The target is the response regulatory domain of the Escherichia coli sensor histidine kinase RcsC: MILVVDDHPINRRLLADQLGSLGYQCKTANDGVDALNVLSKNHIDIVLSDVNMPNMDGYRLTQRIRQLGLTLPVIGVTANALAEEKQRCLESGMDSCLSKPVTLDVIKQTLTLYA

The starting binder is an antibody Fv, numbered sequentially along each chain: VH: EVQLVESGGGLVQPGGSLRLSCAASGFTLSDYDTNWVRQAPGKGLEWVGEIQSKKRGSTTHYAESVKGRFTISRDDSKNSLYLQMNSLKTEDTAVYYCARRPLFVPDGNTKKNGEAPWGQGTTVTVSS VL: DIVMTQTPLSLSVTPGQPASISCKSSQSFDEPNGLLYINWVLQKPGQSPQRLIYEASKRDSGVPDRFSGSGSGTDFTLKISRVEAEDVGVYYCMQDAEGFTFGQGTKLEIK

Folding the sequences together gives this model.
Amino acid sequence: MILVVDDHPINRRLLADQLGSLGYQCKTANDGVDALNVLSKNHIDIVLSDVNMPNMDGYRLTQRIRQLGLTLPVIGVTANALAEEKQRCLESGMDSCLSKPVTLDVIKQTLTLYA
Amino acid sequence: EVQLVESGGGLVQPGGSLRLSCAASGFTLSDYDTNWVRQAPGKGLEWVGEIQSKKRGSTTHYAESVKGRFTISRDDSKNSLYLQMNSLKTEDTAVYYCARRPLFVPDGNTKKNGEAPWGQGTTVTVSS
Amino acid sequence: DIVMTQTPLSLSVTPGQPASISCKSSQSFDEPNGLLYINWVLQKPGQSPQRLIYEASKRDSGVPDRFSGSGSGTDFTLKISRVEAEDVGVYYCMQDAEGFTFGQGTKLEIK
């Protein structure tokens, strides 16, 4: 079960559809607060989270997940392709970071690493 | 051939309850997101709610106008979708349709995956 | 919440003449990914709705090639190159990314 976290409804839906086409089960959340609620009620194996979100961004979400003692993979998704942004994702406790737009092939390769 | 057939409509008094059914054939209902859409007399189409596929956790969502009064469920053994309507109001008077959301298929155009069937509708009348 | 707004709400067209219907969304549907979720639905008199166009521009099975869809971002258009009597009905633009949200409908009539 993969949790998709993105505040943009079109982006959130597309990522969920891409995951479904690859055979994964998924749930969605629209920000970090909603994601924590989903995590508290469901078994989640991997989190795919947009970095930039209102209420609770992907960095803060990841910090909260690690503070709860959860070690599941957290993969960031960012519009910023710069090395500094990828380093910032890793420093927050994320396991890796993907650049938008996220293609089906990139999703497949990334999830194979964390299977 | 993929098909959706609604049933269970009828006349009910305000405050009453009614359960609509939507029977699917030619495809497995739980593989798809399925929606209830209604149309009041002389009005446009209005989304009522959805139940998402089993892969999406069968999560339900509702239009604000029906939230707390309507419940969507699915029975996989009967390949059927249900709309439980409670605390009915006169503004709930409409033809109710079930409709399937097609799956995302990057390179496929098969009828089962790409089709977006609608049922024929079932009429609900809420009046004294 | 995604709002779809159609114009015009009513068209009266001489047979053989073109028709054009516009739809504006409250959310941007970024190219090319967002277009997957833009649809046009036709409801003929006395019938249930049926999908006409999917992925903004693709005709459903059995839809004549006089129907074409286009657009990007927030602006989408359905065109009928030569209106025929069988085209009468109500046309809805629709998004299916987050529930189903419909435009108000455009009633097409023959003059």

Every structure and binding outcome described here comes from computation rather than measurement.

## Mutant 1: CDR-H3 and CDR-L3

What heavy T110R, heavy K111L and light D96T do to predicted binding, relative to the starting design, is reduce it sharply. None of the original residues touches the target consistently, and the mutant cannot be placed reliably, so contacts do not explain the loss. The start remains the working design.

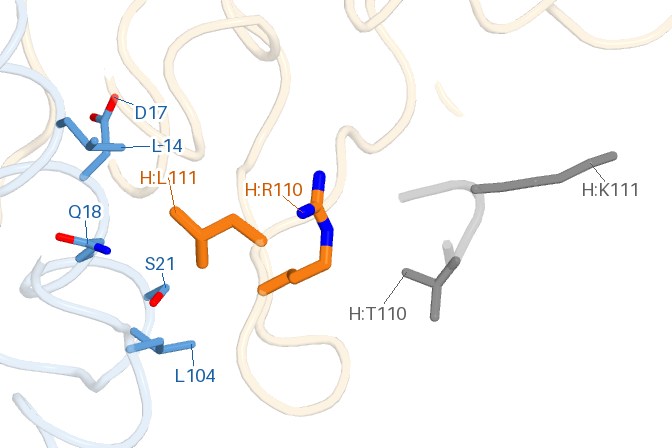
Heavy K111L and T110R near target D17, Q18 and L104, with the old binder laid onto the new pose (old side chains gray, new ones orange, target residues blue). Here and below, any dashes link polar atoms that lie close in one sampled model; the discussion ignores those that don't recur across predictions.

## Mutant 2: CDR-H3 and CDR-L1

Next is the binder carrying heavy R101Y, light F29W and light Y37R, which is predicted to outperform the working design. Heavy Y101 still rests against target R13, shedding both a like-charge pairing with it and a salt bridge to target D17. Light R37 takes over both, replacing the tyrosine's hydrogen bond to D17 and losing its contact with target L14. Light W29 keeps target I10 and also reaches H8.

In effect, the positive partner for target D17 moves between chains. No single change can be credited, and all three are carried forward.

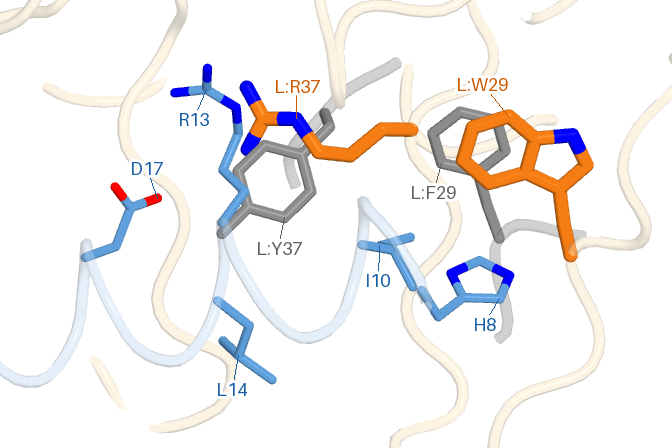
Light Y37R and F29W with target H8, I10, R13, L14 and D17.

## Mutant 3: heavy position 107

For heavy D107W, the predicted effect on binding is strongly unfavorable. The aspartate lies against target L104 and hydrogen bonds to its backbone. Tryptophan is much bulkier and lacks the carboxylate, which may be why no dependable pose emerges. The aspartate stays.

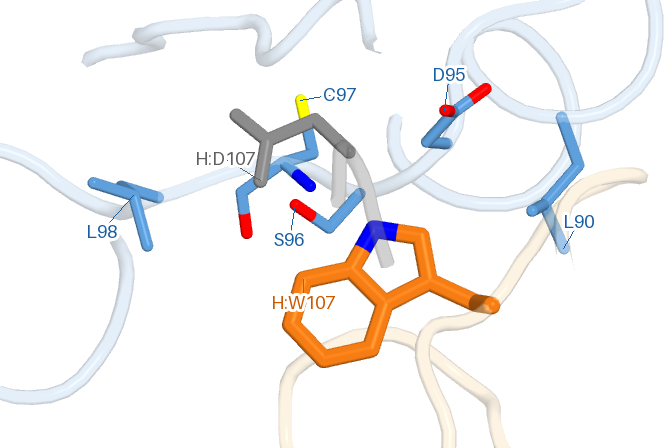
Heavy D107W near target L90 and D95 to L98, with the old binder laid onto the new pose.

## Mutant 4: CDR-H2, CDR-H3 and CDR-L3

In terms of predicted binding, heavy R56H, Y101R and F104L with light E98D make the binder far inferior to the working design. Previously, heavy R56 touched target A16, C26 and T28, and light E98 formed a salt bridge with target R12. The mutant has no trustworthy pose for comparison, but heavy R101 alongside light R37 may crowd positive charge around target R13. Nothing is kept.

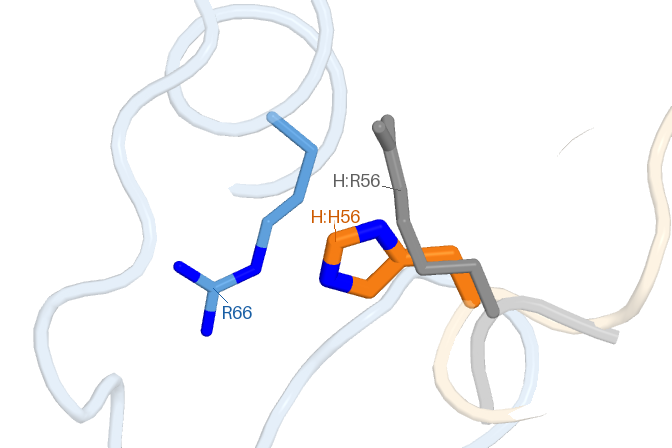
Heavy R56H near target R66, with the old binder overlaid on the new pose.

## Mutant 5: CDR-H2 and CDR-H3

Three changes are made: heavy K55N, Y101W and D107T. The computed outcome is a steep decline in binding. The old side chains met the target at the G20 backbone, R13 and L104, respectively. With the new placement uncertain, we cannot tell which mattered, and the working design stands.

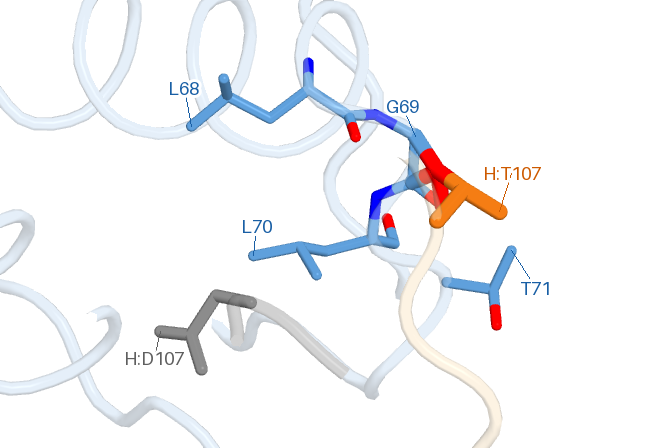
Heavy D107T near target L68 to T71, with the old binder laid onto the new pose.

## Mutant 6: CDR-H2, CDR-H3 and CDR-L1

What heavy K55M, heavy Y101R and light E31Y do to modelled binding is weaken it greatly, leaving no reliable pose. Heavy K55 had hydrogen bonded to the backbone of target G20, and light E31 to target N11. Heavy R101 again accompanies light R37, so excess positive charge is a plausible but unisolated cause. These changes are dropped.

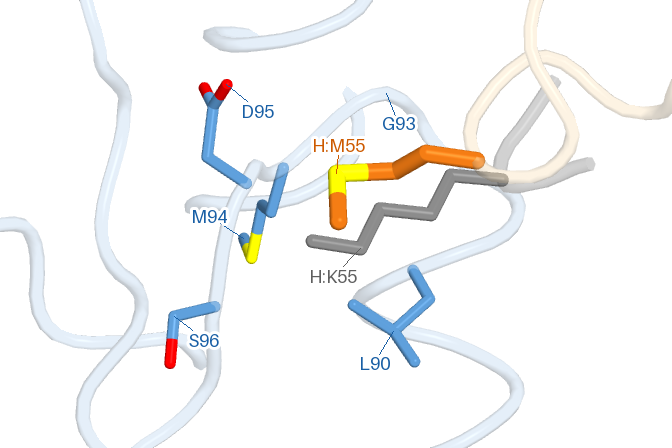
Heavy K55M near target L90 and G93 to S96, with the old binder overlaid on the new pose.

## Mutant 7: heavy position 101 and CDR-L1

Here the binder carries heavy Y101R with light N33E, G34Y and R37Y, and it is predicted to outperform the working design. This time light R37 leaves as heavy R101 returns, restoring the original salt bridge and tyrosine hydrogen bond to target D17. Light E33 keeps target L14 but gives up N11 and P101.

Light Y34 lies across target H8, I10, N11 and L14, where glycine made no lasting contact. Covering those hydrophobic isoleucine and leucine side chains with a ring plausibly helps, though it is not tested alone. All four changes enter the working design.

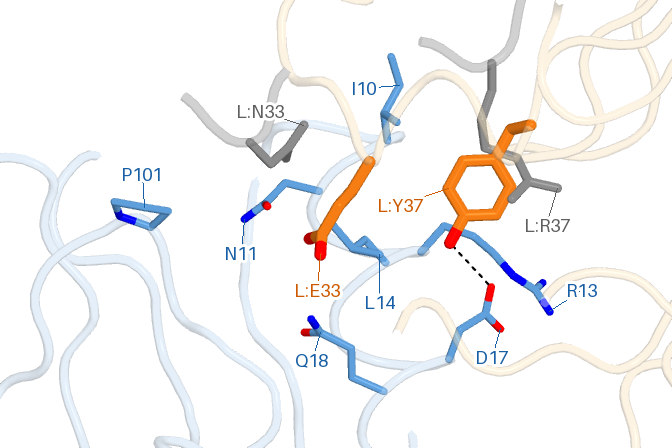
Light R37Y and N33E with target I10, N11, R13, L14, D17 and P101.

## Mutant 8: heavy 111 and light 96

For heavy K111L with light D96T, the predicted effect is favorable. Where lysine had no regular partner, heavy L111 settles against target D17, Q18 and L104, and nearby heavy N109 gains contacts with target T103 and D105. Leucine may suit the nonpolar parts of that surface. Light T96, like the aspartate, makes no lasting contact, though it could act indirectly. Both are kept.

Mutant 1 also contained this pair. That casts suspicion on heavy T110R, but the light chain has changed since then too.

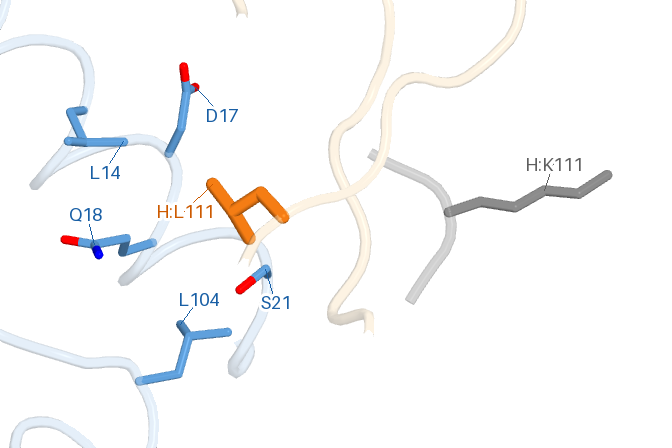
Heavy K111L near target D17, Q18 and L104, with the old binder laid onto the new pose.

## Mutant 9: heavy 109 and light 34

In terms of expected binding, heavy N109I and light Y34R leave the binder far behind the working design. Heavy I109 still touches target T103 and bonds backbone to backbone with target L104, but loses the hydrogen bonds to T103 and D105. Light R34 retains target I10 and hydrogen bonds to N11, but no longer covers H8 or L14. Either loss could matter, and neither change is kept.

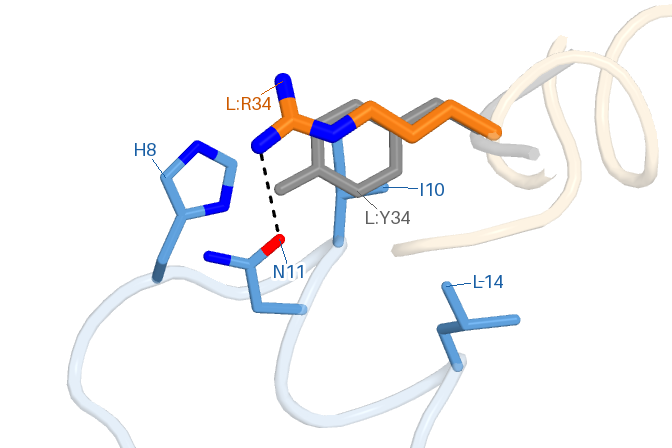
Light Y34R with target H8, I10, N11 and L14.

## Mutant 10: light position 29

One change is made: light W29F. The predicted outcome is a slight improvement. Both rings rest on target I10. Elsewhere, light Y34 gains a hydrogen bond to target N11, while heavy P106 loses target L104 and light A97 loses target R13. The smaller ring seems sufficient and may let the loop settle a little better. The working design returns to phenylalanine.

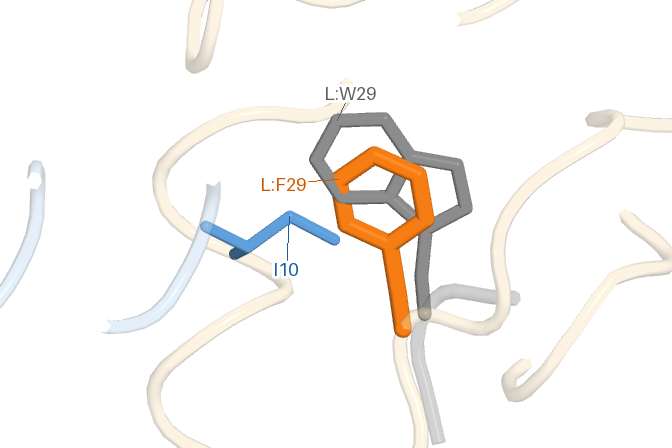
Light W29F beside target I10.

## Mutant 11: CDR-H3 and light position 38

What heavy P106A, heavy N109G and light I38L do to predicted binding is essentially nothing. Heavy A106 only grazes target S21, where proline sat firmly, and heavy G109 loses the hydrogen bonds to the backbone of target L104 and D105. Light position 38 has no regular contact either way. The changes are not adopted, but heavy N109 looks dispensable here, which makes light Y34R the likelier problem in mutant 9.

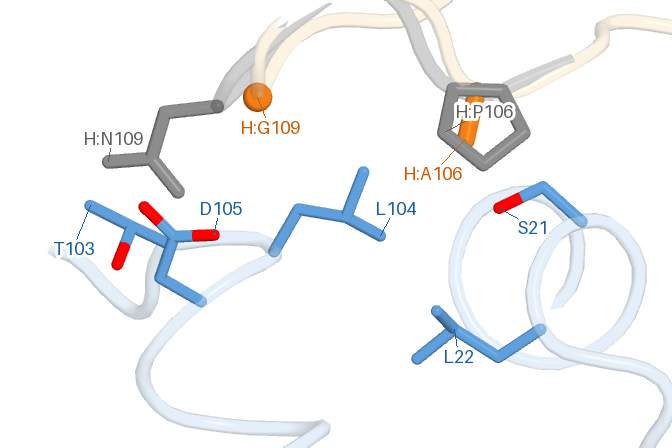
Heavy N109G and P106A with target S21, T103, L104 and D105.

## Mutant 12: CDR-H2, CDR-H3 and light position 37

Now the binder carries heavy R56E, N109T and L111S with light Y37H, and it is predicted to fall far short of the working design. No credible pose results. Light Y37 had spanned target I10, R13, L14 and D17, and heavy L111 had reached from target D17 to L104. Smaller, more polar replacements may fill those spaces poorly. All four are set aside.

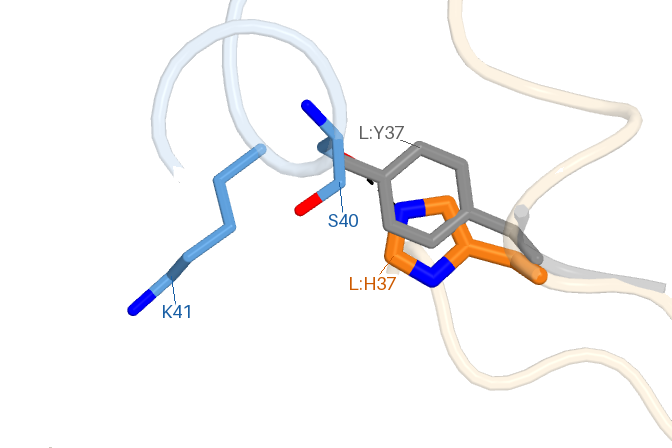
Light Y37H near target S40 and K41, with the old binder overlaid on the new pose.

## Mutant 13: heavy position 106

For heavy P106A alone, the computed effect on binding is about neutral. Alanine merely brushes target S21 and L104, and some neighboring packing is lost. As mutant 11 suggested, the proline's contact with target S21 seems to contribute little. The working design keeps proline.

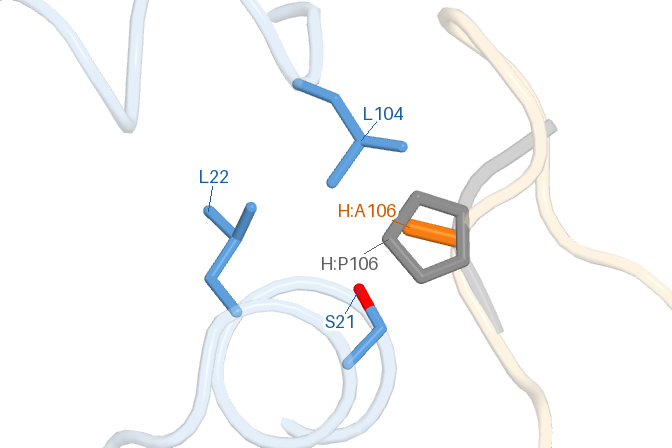
Heavy P106A with target S21, L22 and L104.

## Mutant 14: pairs in CDR-H3 and CDR-L1

In terms of modelled binding, heavy P106H and N109T with light F29L and E33V make the binder much poorer than the working design. The old heavy residues met target S21 and T103 to D105, while the light ones covered target I10 and L14. Disturbing both patches may be too much, but the pose is too uncertain to say. None is retained.

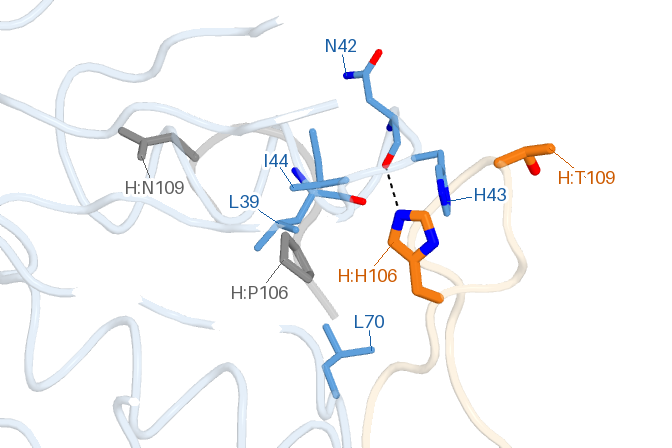
Heavy N109T and P106H near target L39, N42, H43, I44 and L70, with the old binder laid onto the new pose.

## Mutant 15: heavy position 104

A single change is made: heavy F104L. Predicted binding is essentially unchanged. Leucine leans on target D17 just as phenylalanine does, so this contact apparently needs no aromatic ring. Phenylalanine stays in the working design.

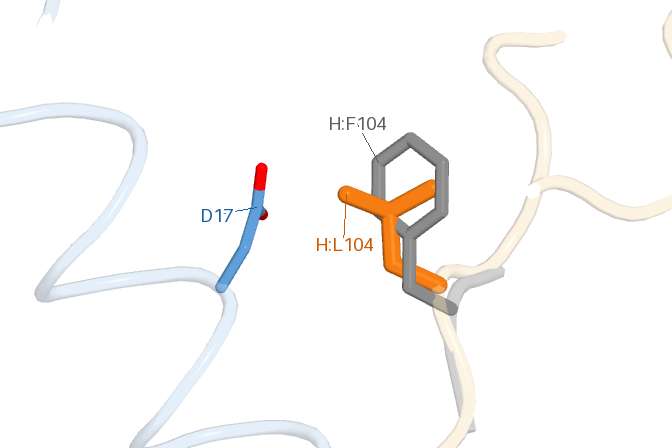
Heavy F104L beside target D17.

## Mutant 16: CDR-H3 and light position 29

What heavy T110G, heavy L111W and light F29Y do to expected binding is reduce it. Heavy G110 loses a marginal contact with target L104, while light Y29 still meets target I10. Heavy W111 keeps target Q18 and gains S21, but leaves D17 and L104, and heavy N109 loses contacts too. The large indole may displace the loop, although the added glycine could also loosen it. The working design is unchanged.

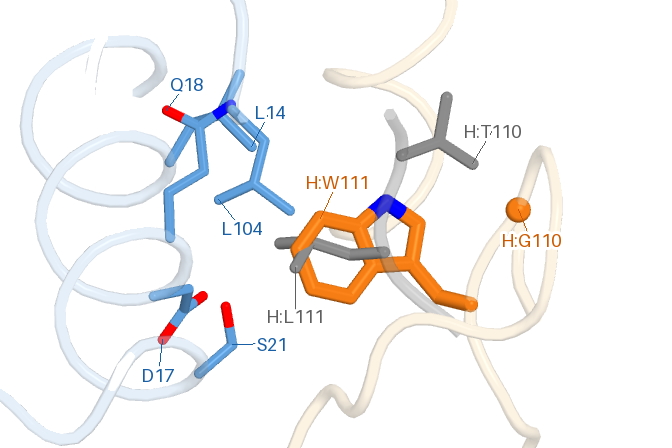
Heavy L111W and T110G with target D17, Q18, S21 and L104.

## Mutant 17: heavy 55, 106 and 111

This binder carries heavy K55T, P106F and L111M, and it is predicted to underperform the working design. Heavy T55 preserves the contact with target Q25 and the main-chain hydrogen bond to C26. Heavy F106 trades target S21 for L104, while heavy M111 trades target Q18 and L104 for S21. CDR-H3 may fit less well this way, despite a new salt bridge from heavy R56 to target D17. The changes are discarded.

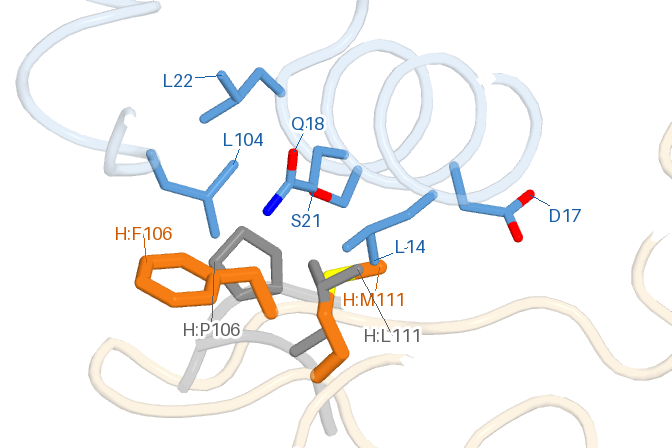
Heavy L111M and P106F with target D17, Q18, S21 and L104.

## Mutant 18: heavy 56 and 104, light 34 and 36

For heavy R56M and F104N with light Y34S and L36Y, the predicted effect is strongly unfavorable. Heavy M56 removes a like charge near target R13 and nestles against R13 and A16. However, heavy N104 loses target D17, light Y36 loses a faint contact with target L14, and light S34 only skims target I10 and L14. Losing the broad cover of light Y34 is a plausible cause, as in mutant 9. Nothing is carried forward.

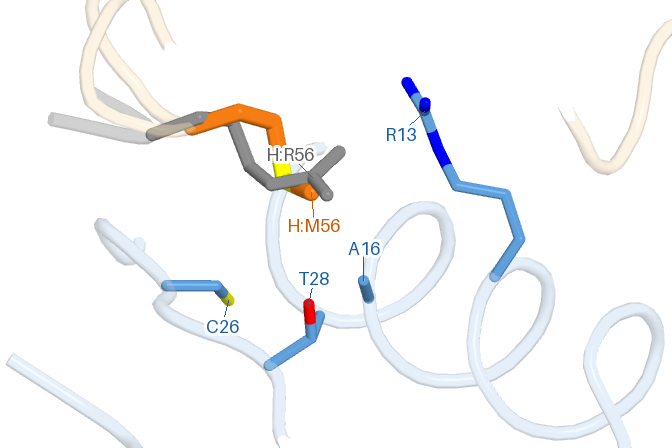
Heavy R56M with target R13, A16, C26 and T28.

## What the predictions favor

The best design overall is mutant 10: VH: EVQLVESGGGLVQPGGSLRLSCAASGFTLSDYDTNWVRQAPGKGLEWVGEIQSKKRGSTTHYAESVKGRFTISRDDSKNSLYLQMNSLKTEDTAVYYCARRPLFVPDGNTLKNGEAPWGQGTTVTVSS VL: DIVMTQTPLSLSVTPGQPASISCKSSQSFDEPEYLLYINWVLQKPGQSPQRLIYEASKRDSGVPDRFSGSGSGTDFTLKISRVEAEDVGVYYCMQTAEGFTFGQGTKLEIK

It differs from the start by heavy K111L and light N33E, G34Y and D96T. It is predicted to bind far better, with a confidently modelled interface.

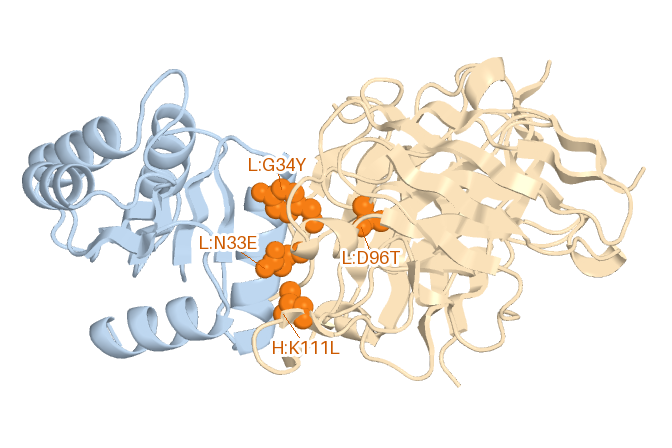
The whole final complex, with the target pale blue, the binder pale orange and the side chains that differ from the start as orange spheres.

The predictions favor aromatic cover over target I10 and L14. Tyrosines at light 34 and 37 combine that cover with hydrogen bonds to target N11 and D17, and phenylalanine is slightly preferred to tryptophan at light 29.

The target's charges call for complementary partners: heavy D33 and E50 for target R13, light E98 for target R12, and one arginine, here heavy R101, for target D17. Leucine at heavy 111 appears well sized to span target D17, Q18 and L104, while heavy 55 holds target C26 through its backbone. There is more latitude at heavy 104, 106 and 109, where leucine, alanine and glycine, respectively, are tolerated.

The predictions argue most directly against tryptophan at heavy 107. With less certainty, because the changes came in groups, they also discourage arginines at both heavy 101 and light 37, replacing the leucine at heavy 111, and giving up the tyrosine at light 34.